Mutations in an antibody Fv designed against UreE

The target was UreE from Sporosarcina, an accessory protein that helps deliver nickel to urease. The site was a surface of strands and loops, with many charged side chains and a few hydrophobic ones.

Target sequence: MIIEKVVTNIDQLSQEELKKRHKEKVYLESDHLVKRIFRITTDHGREIGIRLKEPKDLLAGDVLYMDEGNMIIIDVLSDDLIIIQPRSIYEMGKIAHQLGNRHLPAQFEGDEMLVQYDYLVEDLLKELKIPYLREERKVKQAFRHIGHSHDE

Starting Fv: VH: QVQLVQSGAEVKKPGASVKVSCKASGYPVDYFPRHWVRQAPGQRLEWMGWIKLKKGRTRYSQKFQDRVTITRDTSTTTAYMELSSLRSEDTAVYYCALLEGFFNVDTFNIWGQGTMVTVSS VL: DIVMTQSPDSLAVSLGERATINCKSSQSLFSYLQNQNLLAWYQQKPGQPPNLLIYWADSRDSGVPDRFSGSGSGTDFTLTISSLQAEDVAVYYCHQSYRQIYTFGGGTKVEIK

Folding the sequences together gives this model.
């Protein structure tokens, strides 16, 4: 089976549509969501090929196949994250600038900044005395480095 | 289908240790952290910690971190929870649990049958 | 830690009538990254492990009867049993997974009046 496009995402489906279909899962690490061409085995032991034509990353909950009674969906495994909890806009700006200069990708949840665990980042946060937690979380999208693209 | 089977009930004296096993079957069991949750009689559920089987990394609740050790055996897909320096208030049912789901909030939809640990003098 | 407060501690309801259980968290459980409230409801009968009923505050797990519904957002959540059945006698727990130090509510015992 070769998958050439993402059909939809579970965020676009009703509870009824989700419940009526059996869910065959593709488990991915979050950093594999950027891959567009690869082979993977589902939780049913089925080997599928993925060859996406669109230049968009995969997302958690993406539906790779769907019919009346079945679907194949992407389920993202949790990441080991640093949850940075700045106490002020000044602290957020300081740490975001420091990590941005190191080209470290980040995601944001309200007043918190999320990065993948790196002991050097942890050491920096300790040095700067900025509060943080280390937690496992599932993210919707990959942590991509910030690239310059004027073509997009 | 993922299933979790725990070791049998245990009776221990205060000051002893107990080690409870949790064997998983089903694909893909290595991807899911094994969580340990206990419940004393008439009390709320208490999360104790988890282990990722593949790399063996652990997290513990602050309440238990000094007395609990969670380990694994990847060849048998089994997690172990050891609680040391037992007290009478450690009398509880100990559950292992995991989430099997499609985009995964950390909810527990697969539970072991529970292991009763009784601490009495 | 996120404190989960359930009310009432116990509830007696006649067969066929509505049961309502409340759960309040000490901070918002809404995840922007997941676009969901990370709150679950469990049913536990004596001698059994907990059974997942509701995840994401309002989504029924597979096989859960339609009479069970969840609602609420942020810090205030409700589990409703629209028409209580004899098999619904149990203790109900809310559970937050917004922070990794997972916490549960104190439980609500539902009985037949």
């Amino acid at each position: 089976m070769i998958i050439e496009k993402v059909v939809t995402n579970i965020d676009q489906l009703s509870q009824e549509e989700l419940k009526k279909r059996h869910k065959e899962k593709v488990y991915l690490e979050s950093d594999h969501l950027v891959k567009r061409i690869f082979r993977i085995t589902t939780d049913h032991g089925r080997e599928i090929g993925i060859r996406l034509k669109e230049p968009k990353d995969l997302l958690a909950g993406d539906v790779l196949y769907m019919d009346e009674g079945n679907m194949i969906i992407i389920d993202v495994l949790s990441d080991d994250l640093i949850i940075i909890q700045p106490r002020s806009i000044y602290e957020m700006g300081k740490i975001a600038h420091q990590l941005g200069n190191r080209h470290l990708p980040a995601q944001f949840e309200g007043d918190e900044m999320l990065v993948q665990y790196d002991y050097l980042v942890e050491d920096l946060l300790k040095e700067l005395k900025i509060p943080y937690l280390r937690e496992e979380r599932k993210v919707k999208q990959a942590f991509r480095h910030i690239g310059h693209s004027h073509d997009e | 289908q993922v299933q979790l089977v725990q070791s049998g009930a245990e009776v221990k004296k205060p000051g002893a240790s107990v080690k409870v096993s949790c064997k998983a079957s089903g694909y893909p069991v290595d991807y899911f952290p094994r969580h340990w949750v206990r419940q004393a009689p008439g009390q709320r559920l208490e999360w104790m910690g988890w282990i990722k089987l593949k790399k063996g990394r652990t997290r513990y609740s602050q309440k238990f971190q000094d007395r609990v050790t969670i380990t694994r055996d990847t060849s048998t897909t089994t997690a172990y929870m050891e609680l040391s320096s037992l007290r009478s208030e450690d009398t509880a049912v100990y559950y292992c649990a995991l989430l099997e789901g499609f985009f995964n909030v950390d909810t527990f939809n697969i539970w072991g049958q529970g292991t009763m640990v009784t601490v009495s003098s | 830690d996120i404190v989960m407060t359930q009310s009432p501690d116990s509830l007696a309801v006649s067969l066929g009538e509505r049961a309502t259980i409340n759960c309040k968290s000490s901070q918002s459980l809404f995840s922007y990254l997941q676009n969901q409230n990370l709150l679950a409801w469990y049913q536990q009968k004596p001698g059994q492990p907990p059974n997942l009923l509701i995840y994401w505050a309002d989504s029924r797990d597979s096989g859960v009867p339609d009479r069970f519904s969840g609602s609420g957002s942020g810090t205030d959540f409700t589990l409703t049993i629209s028409s209580l059945q004899a098999e619904d006698v149990a203790v109900y727990y809310c559970h937050q997974s917004y922070r990794q130090i997972y916490t549960f509510g104190g439980g609500t015992k539902v009985e037949i009046k």

Nothing was measured in the lab, so every structure and outcome here is a computed prediction. Numbering runs sequentially along each chain, and binder residues are marked VH or VL.

The first mutant combined VH F102I, VH F103Y and VL L33S, with no real change in predicted binding. VH I102 gave up the phenylalanine's contacts with UreE K23, K25 and I73, while VH Y103 reached beyond UreE I10 to A60, G61 and K138. VL S33 still hydrogen-bonded to UreE E109. These changes may have offset one another, and the starting design remained the parent.

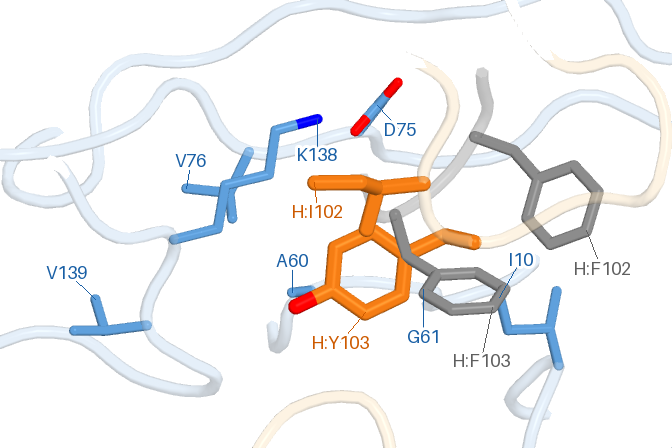
VH F103Y and F102I near UreE I10, A60, G61, D75 and K138, with old side chains gray, new ones orange and target residues blue. These views use one predicted model apiece and draw its polar contacts as dashes; the description keeps to bonds found in a majority of the models.

VH F102I alone also left predicted binding about level and was not kept. The isoleucine made no lasting contact, but VH E100 gained a salt bridge to UreE K138 and VH K52 a hydrogen bond to UreE S78, perhaps making up for the missing ring.

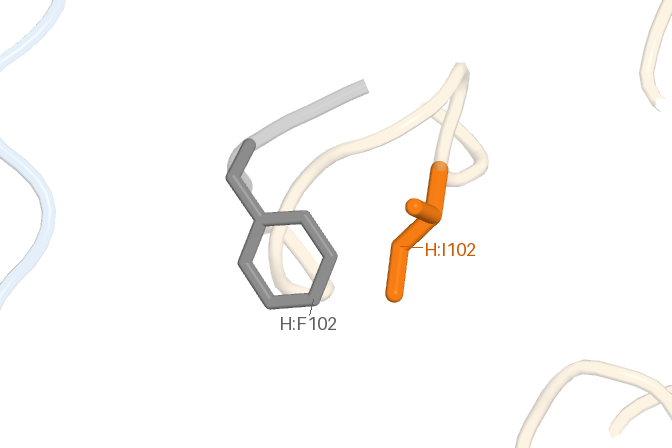
VH F102I, with the old binder laid onto the new pose.

VH P33L, VH K52N and VL Y32S together gave a predicted gain and became the parent. VH L33 rested against UreE E136, which the proline had not engaged, and VH N52 replaced the lysine's salt bridge to that glutamate with a hydrogen bond. VL S32 only grazed UreE E109, where the tyrosine had packed. A better fit around UreE E136 is plausible, though no mutation was tested alone.

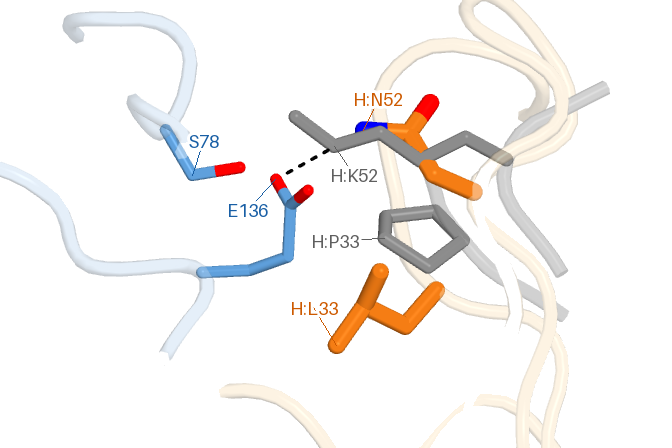
VH K52N and P33L with UreE S78 and E136.

VL R99D was predicted to weaken binding sharply. The arginine had formed salt bridges with UreE E112 and E135 and lain against L133. The mutant could not be placed reliably on the target, probably because an aspartate would be repelled by those glutamates.

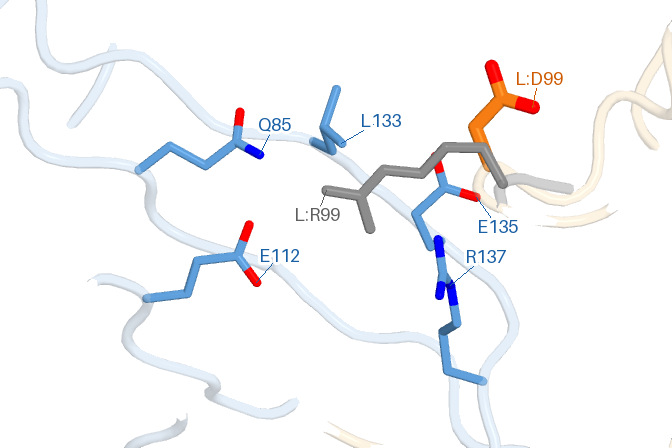
VL R99D with UreE Q85, E112, L133, E135 and R137.

VH D106P brought a predicted loss and was dropped. The aspartate had paired with UreE K25, whereas proline made no stable contact. Besides removing the charge, proline may have constrained the CDR-H3 backbone.

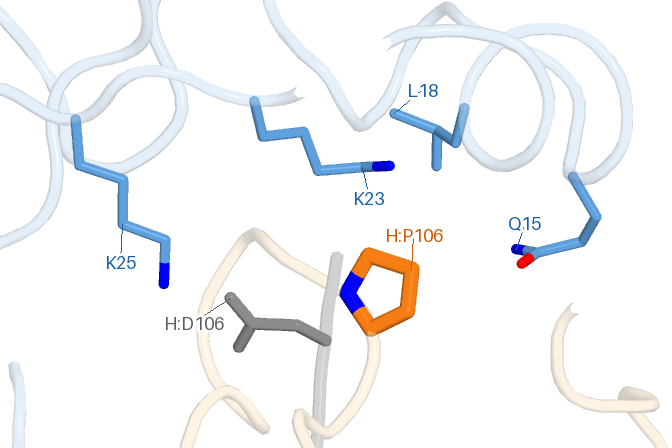
VH D106P with UreE Q15, L18, K23 and K25.

VH K55H was predicted to strengthen binding and was carried forward. A salt bridge to UreE E29 became a hydrogen bond, which hardly explains a gain. The benefit may have come from CDR-H3, where VH F102 settled against UreE K25 and the backbones of VH G101 and N104 bonded to UreE K138 and Q15, respectively.

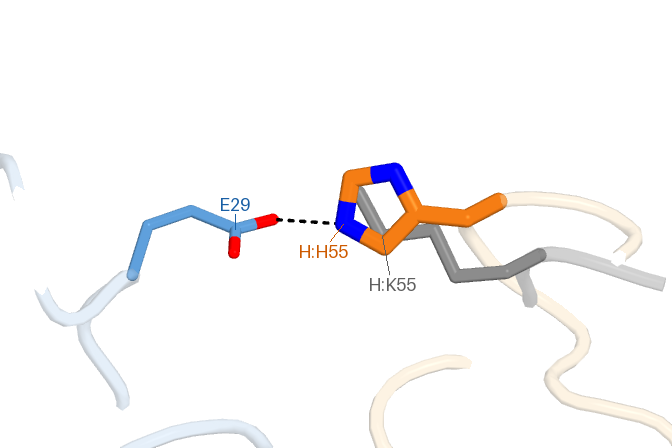
VH K55H with UreE E29.

Pairing VH P28G with the reversion VH H55K was predicted to diminish binding, so the parent stayed. VH position 28 had no lasting contact either way. The lysine recovered its salt bridge to UreE E29, but VH F102 left UreE K25 and VH E100 lost its bridge to UreE K138. This fitted a preference for histidine in this background, although the glycine could have contributed.

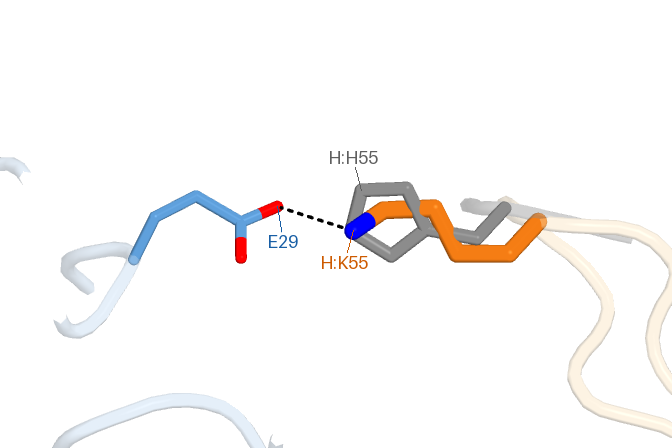
VH H55K with UreE E29.

VH Y31F, R57S and R59Q produced a large predicted loss, and no dependable model of the complex emerged. In the parent, VH Y31 had lain against UreE Y27 and L77, VH R57 had touched UreE D80 and bridged to E136, and VH R59 had bonded to the backbone of UreE R134. Removing the arginine from the acidic pair was a likely cause, but it was not isolated.

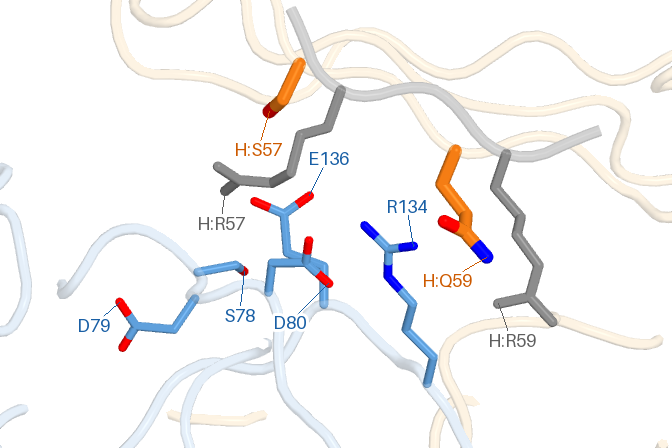
VH R57S and R59Q with UreE S78, D79, D80, R134 and E136.

VH H55K with VL L33S and Q34R was predicted to boost binding, and this mutant became the parent. Where the leucine had leaned on UreE E109 and K140, VL S33 hydrogen-bonded to UreE E112 and R137. VL R34, replacing an unengaged glutamine, bridged to UreE E135 despite the nearby positive R137, while VL R99 lost its own bridge there. VH K55 again paired with UreE E29. Since lysine had fared worse than histidine earlier, the gain probably came from the polar CDR-L1 contacts.

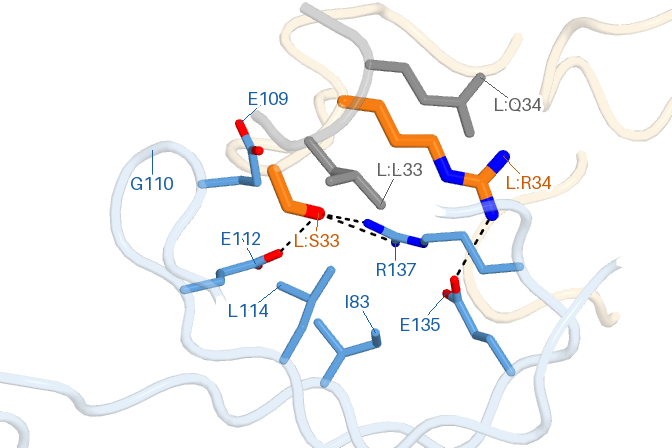
VL L33S and Q34R with UreE E109, E112, E135 and R137, the old binder laid onto the new pose.

VH K54Y and R59D yielded a predicted gain, and both were kept. The lysine had only brushed UreE E29, whereas VH Y54 hydrogen-bonded to it and packed against both it and UreE L77, a mixed patch suited to a ring with a hydroxyl. VH D59 lost the bond to the backbone of UreE R134, but the mutation also removed a positive charge from beside that arginine. Either change could have helped.

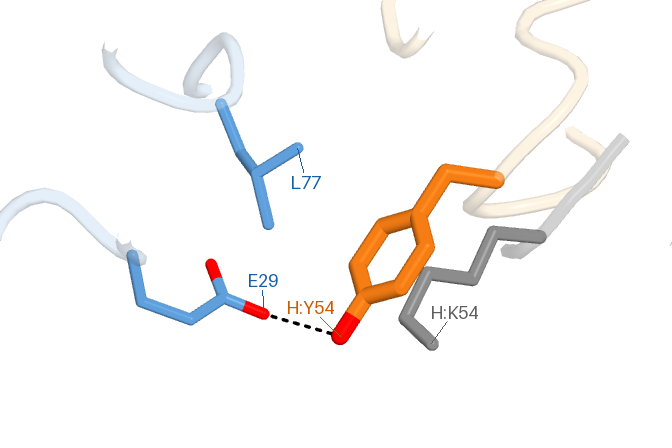
VH K54Y with UreE E29 and L77.

With VH E100D and F103Y, the predicted loss was large. Neither acid at VH position 100 held a steady contact, and VH Y103 added one with UreE L18 where the phenylalanine had none. The contacts did not explain this result.

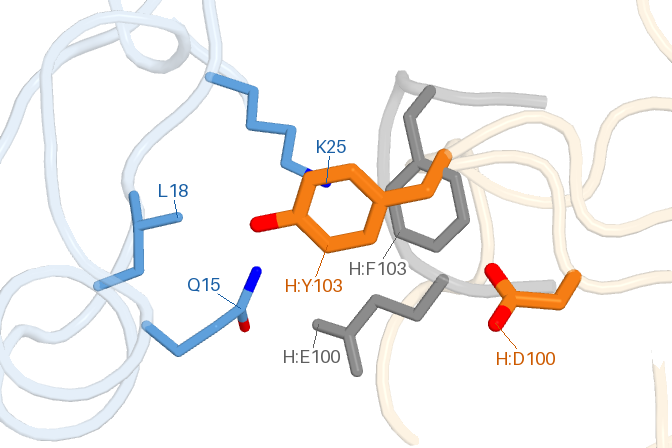
VH F103Y and E100D with UreE Q15, L18 and K25.

VH G101V was predicted to weaken binding greatly. The glycine had made no stable contact, and the valine merely grazed UreE K25. Although VH E100 gained a bridge to that lysine, VH N52 lost its bond to UreE S78 and VL S33 lost packing and a backbone bond with UreE E112. The loop may have needed glycine's small size or flexibility for the rest of the Fv to sit well.

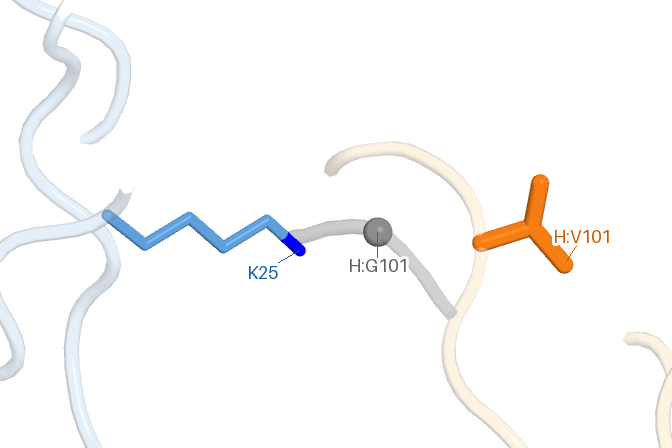
VH G101V with UreE K25.

VH P28G, E100D and N104D made little difference to predicted binding and were not kept. VH D104 newly engaged UreE R137 and K138, while VH G28 and D100 only skimmed the target. Lost hydrogen bonds from VH N52 to UreE S78 and from VH Y54 to UreE E29 may have cancelled any benefit.

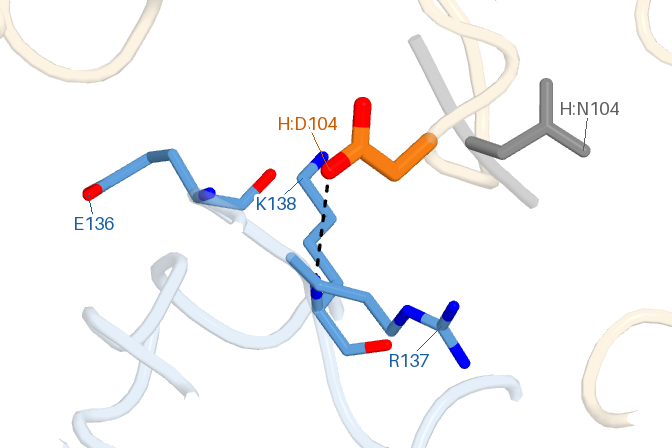
VH N104D with UreE E136, R137 and K138.

VH Y27H, VH L33T and VL S32A led to a predicted loss. The smaller VH H27 and T33 no longer reached UreE H44 and E136, respectively. VL A32 touched UreE E112 but lacked the hydroxyl that had bonded to the backbone of UreE D111. Any of these losses could have mattered.

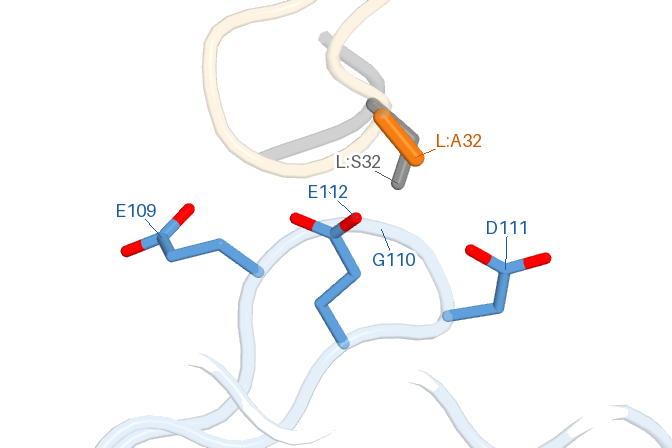
VL S32A with UreE E109, G110, D111 and E112.

The mutant carrying VH Y27R, P28R and R57Y was predicted to diminish binding severely, and it had no reliable placement. VH Y27 had rested on UreE H44, VH P28 had grazed UreE D43, and VH R57 had bridged to UreE D80 and E136. Tyrosine cannot form those salt bridges, which again pointed to VH R57, though the added arginines may also have been disruptive.

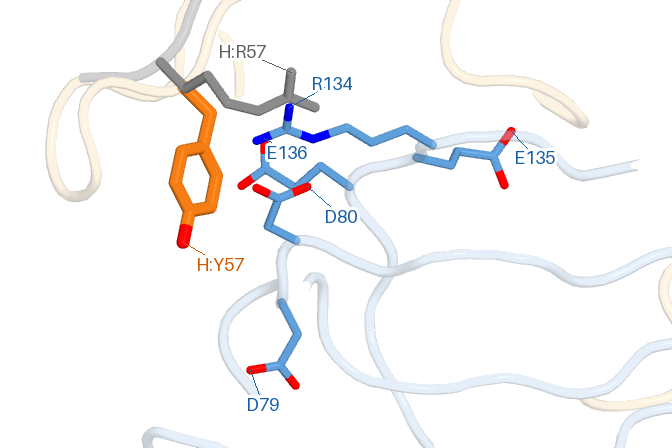
VH R57Y with UreE D79, D80, R134, E135 and E136.

VH F32R, VH G101W and VL S62A resulted in a large predicted loss. VH F32 had packed against UreE S78, E136 and K138, whereas the arginine sat near the like-charged UreE K25. VH W101 gained contact with UreE K138, VL A62 lost a marginal one with UreE K19, and VL R34 lost its bridge to UreE E135. Charge repulsion and bulk in place of glycine were both plausible causes.

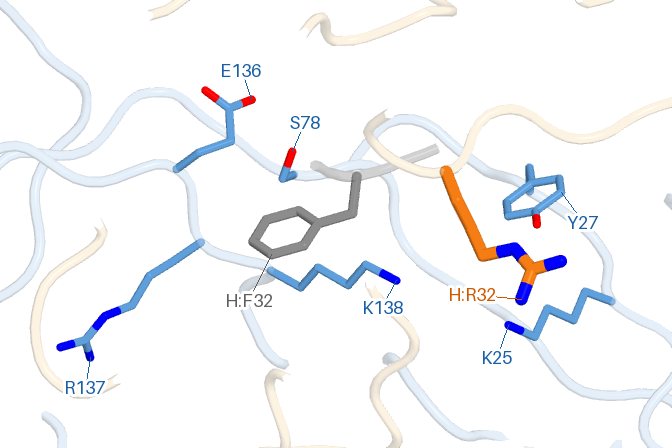
VH F32R with UreE K25, Y27, S78, E136 and K138.

The best design was the parent established by VH K54Y and R59D. It also carried VH P33L and K52N and VL Y32S, L33S and Q34R, with VH position 55 back at lysine. It showed a large predicted gain over the start, and its interface was modelled with confidence.

Final Fv: VH: QVQLVQSGAEVKKPGASVKVSCKASGYPVDYFLRHWVRQAPGQRLEWMGWINLYKGRTDYSQKFQDRVTITRDTSTTTAYMELSSLRSEDTAVYYCALLEGFFNVDTFNIWGQGTMVTVSS VL: DIVMTQSPDSLAVSLGERATINCKSSQSLFSSSRNQNLLAWYQQKPGQPPNLLIYWADSRDSGVPDRFSGSGSGTDFTLTISSLQAEDVAVYYCHQSYRQIYTFGGGTKVEIK

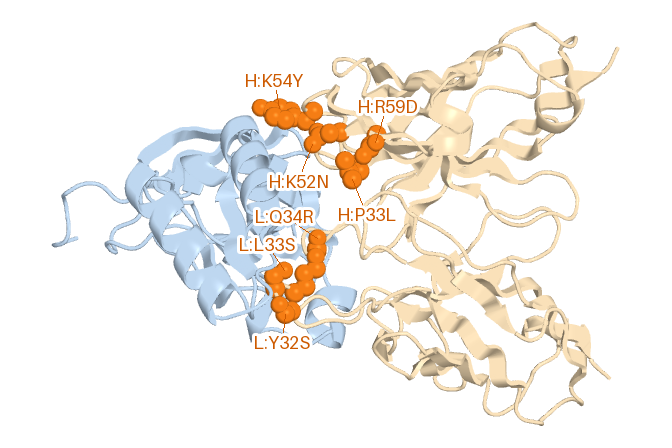
The final complex, with UreE pale blue, the Fv pale orange and side chains that differ from the start as orange spheres.

Overall, the predictions favored a binder that surrounded UreE E136, with hydrophobic side chains at VH F32, L33 and W50, a hydrogen-bonding VH N52, and a positive VH R57 that also reached UreE D80. Tyrosines at VH 31 and 54 covered UreE L77, and VH Y54 and K55 engaged UreE E29. In VL, the favored combination had serines at 32 and 33 bonding to UreE D111 and E112, and arginine at 34 paired with UreE E135. The predictions argued against an acid at VL 99, proline at VH 106 and bulkier residues in place of VH G101. On the weaker evidence of combined mutations, they also disfavored replacing VH R57 or putting a positive charge at VH 32.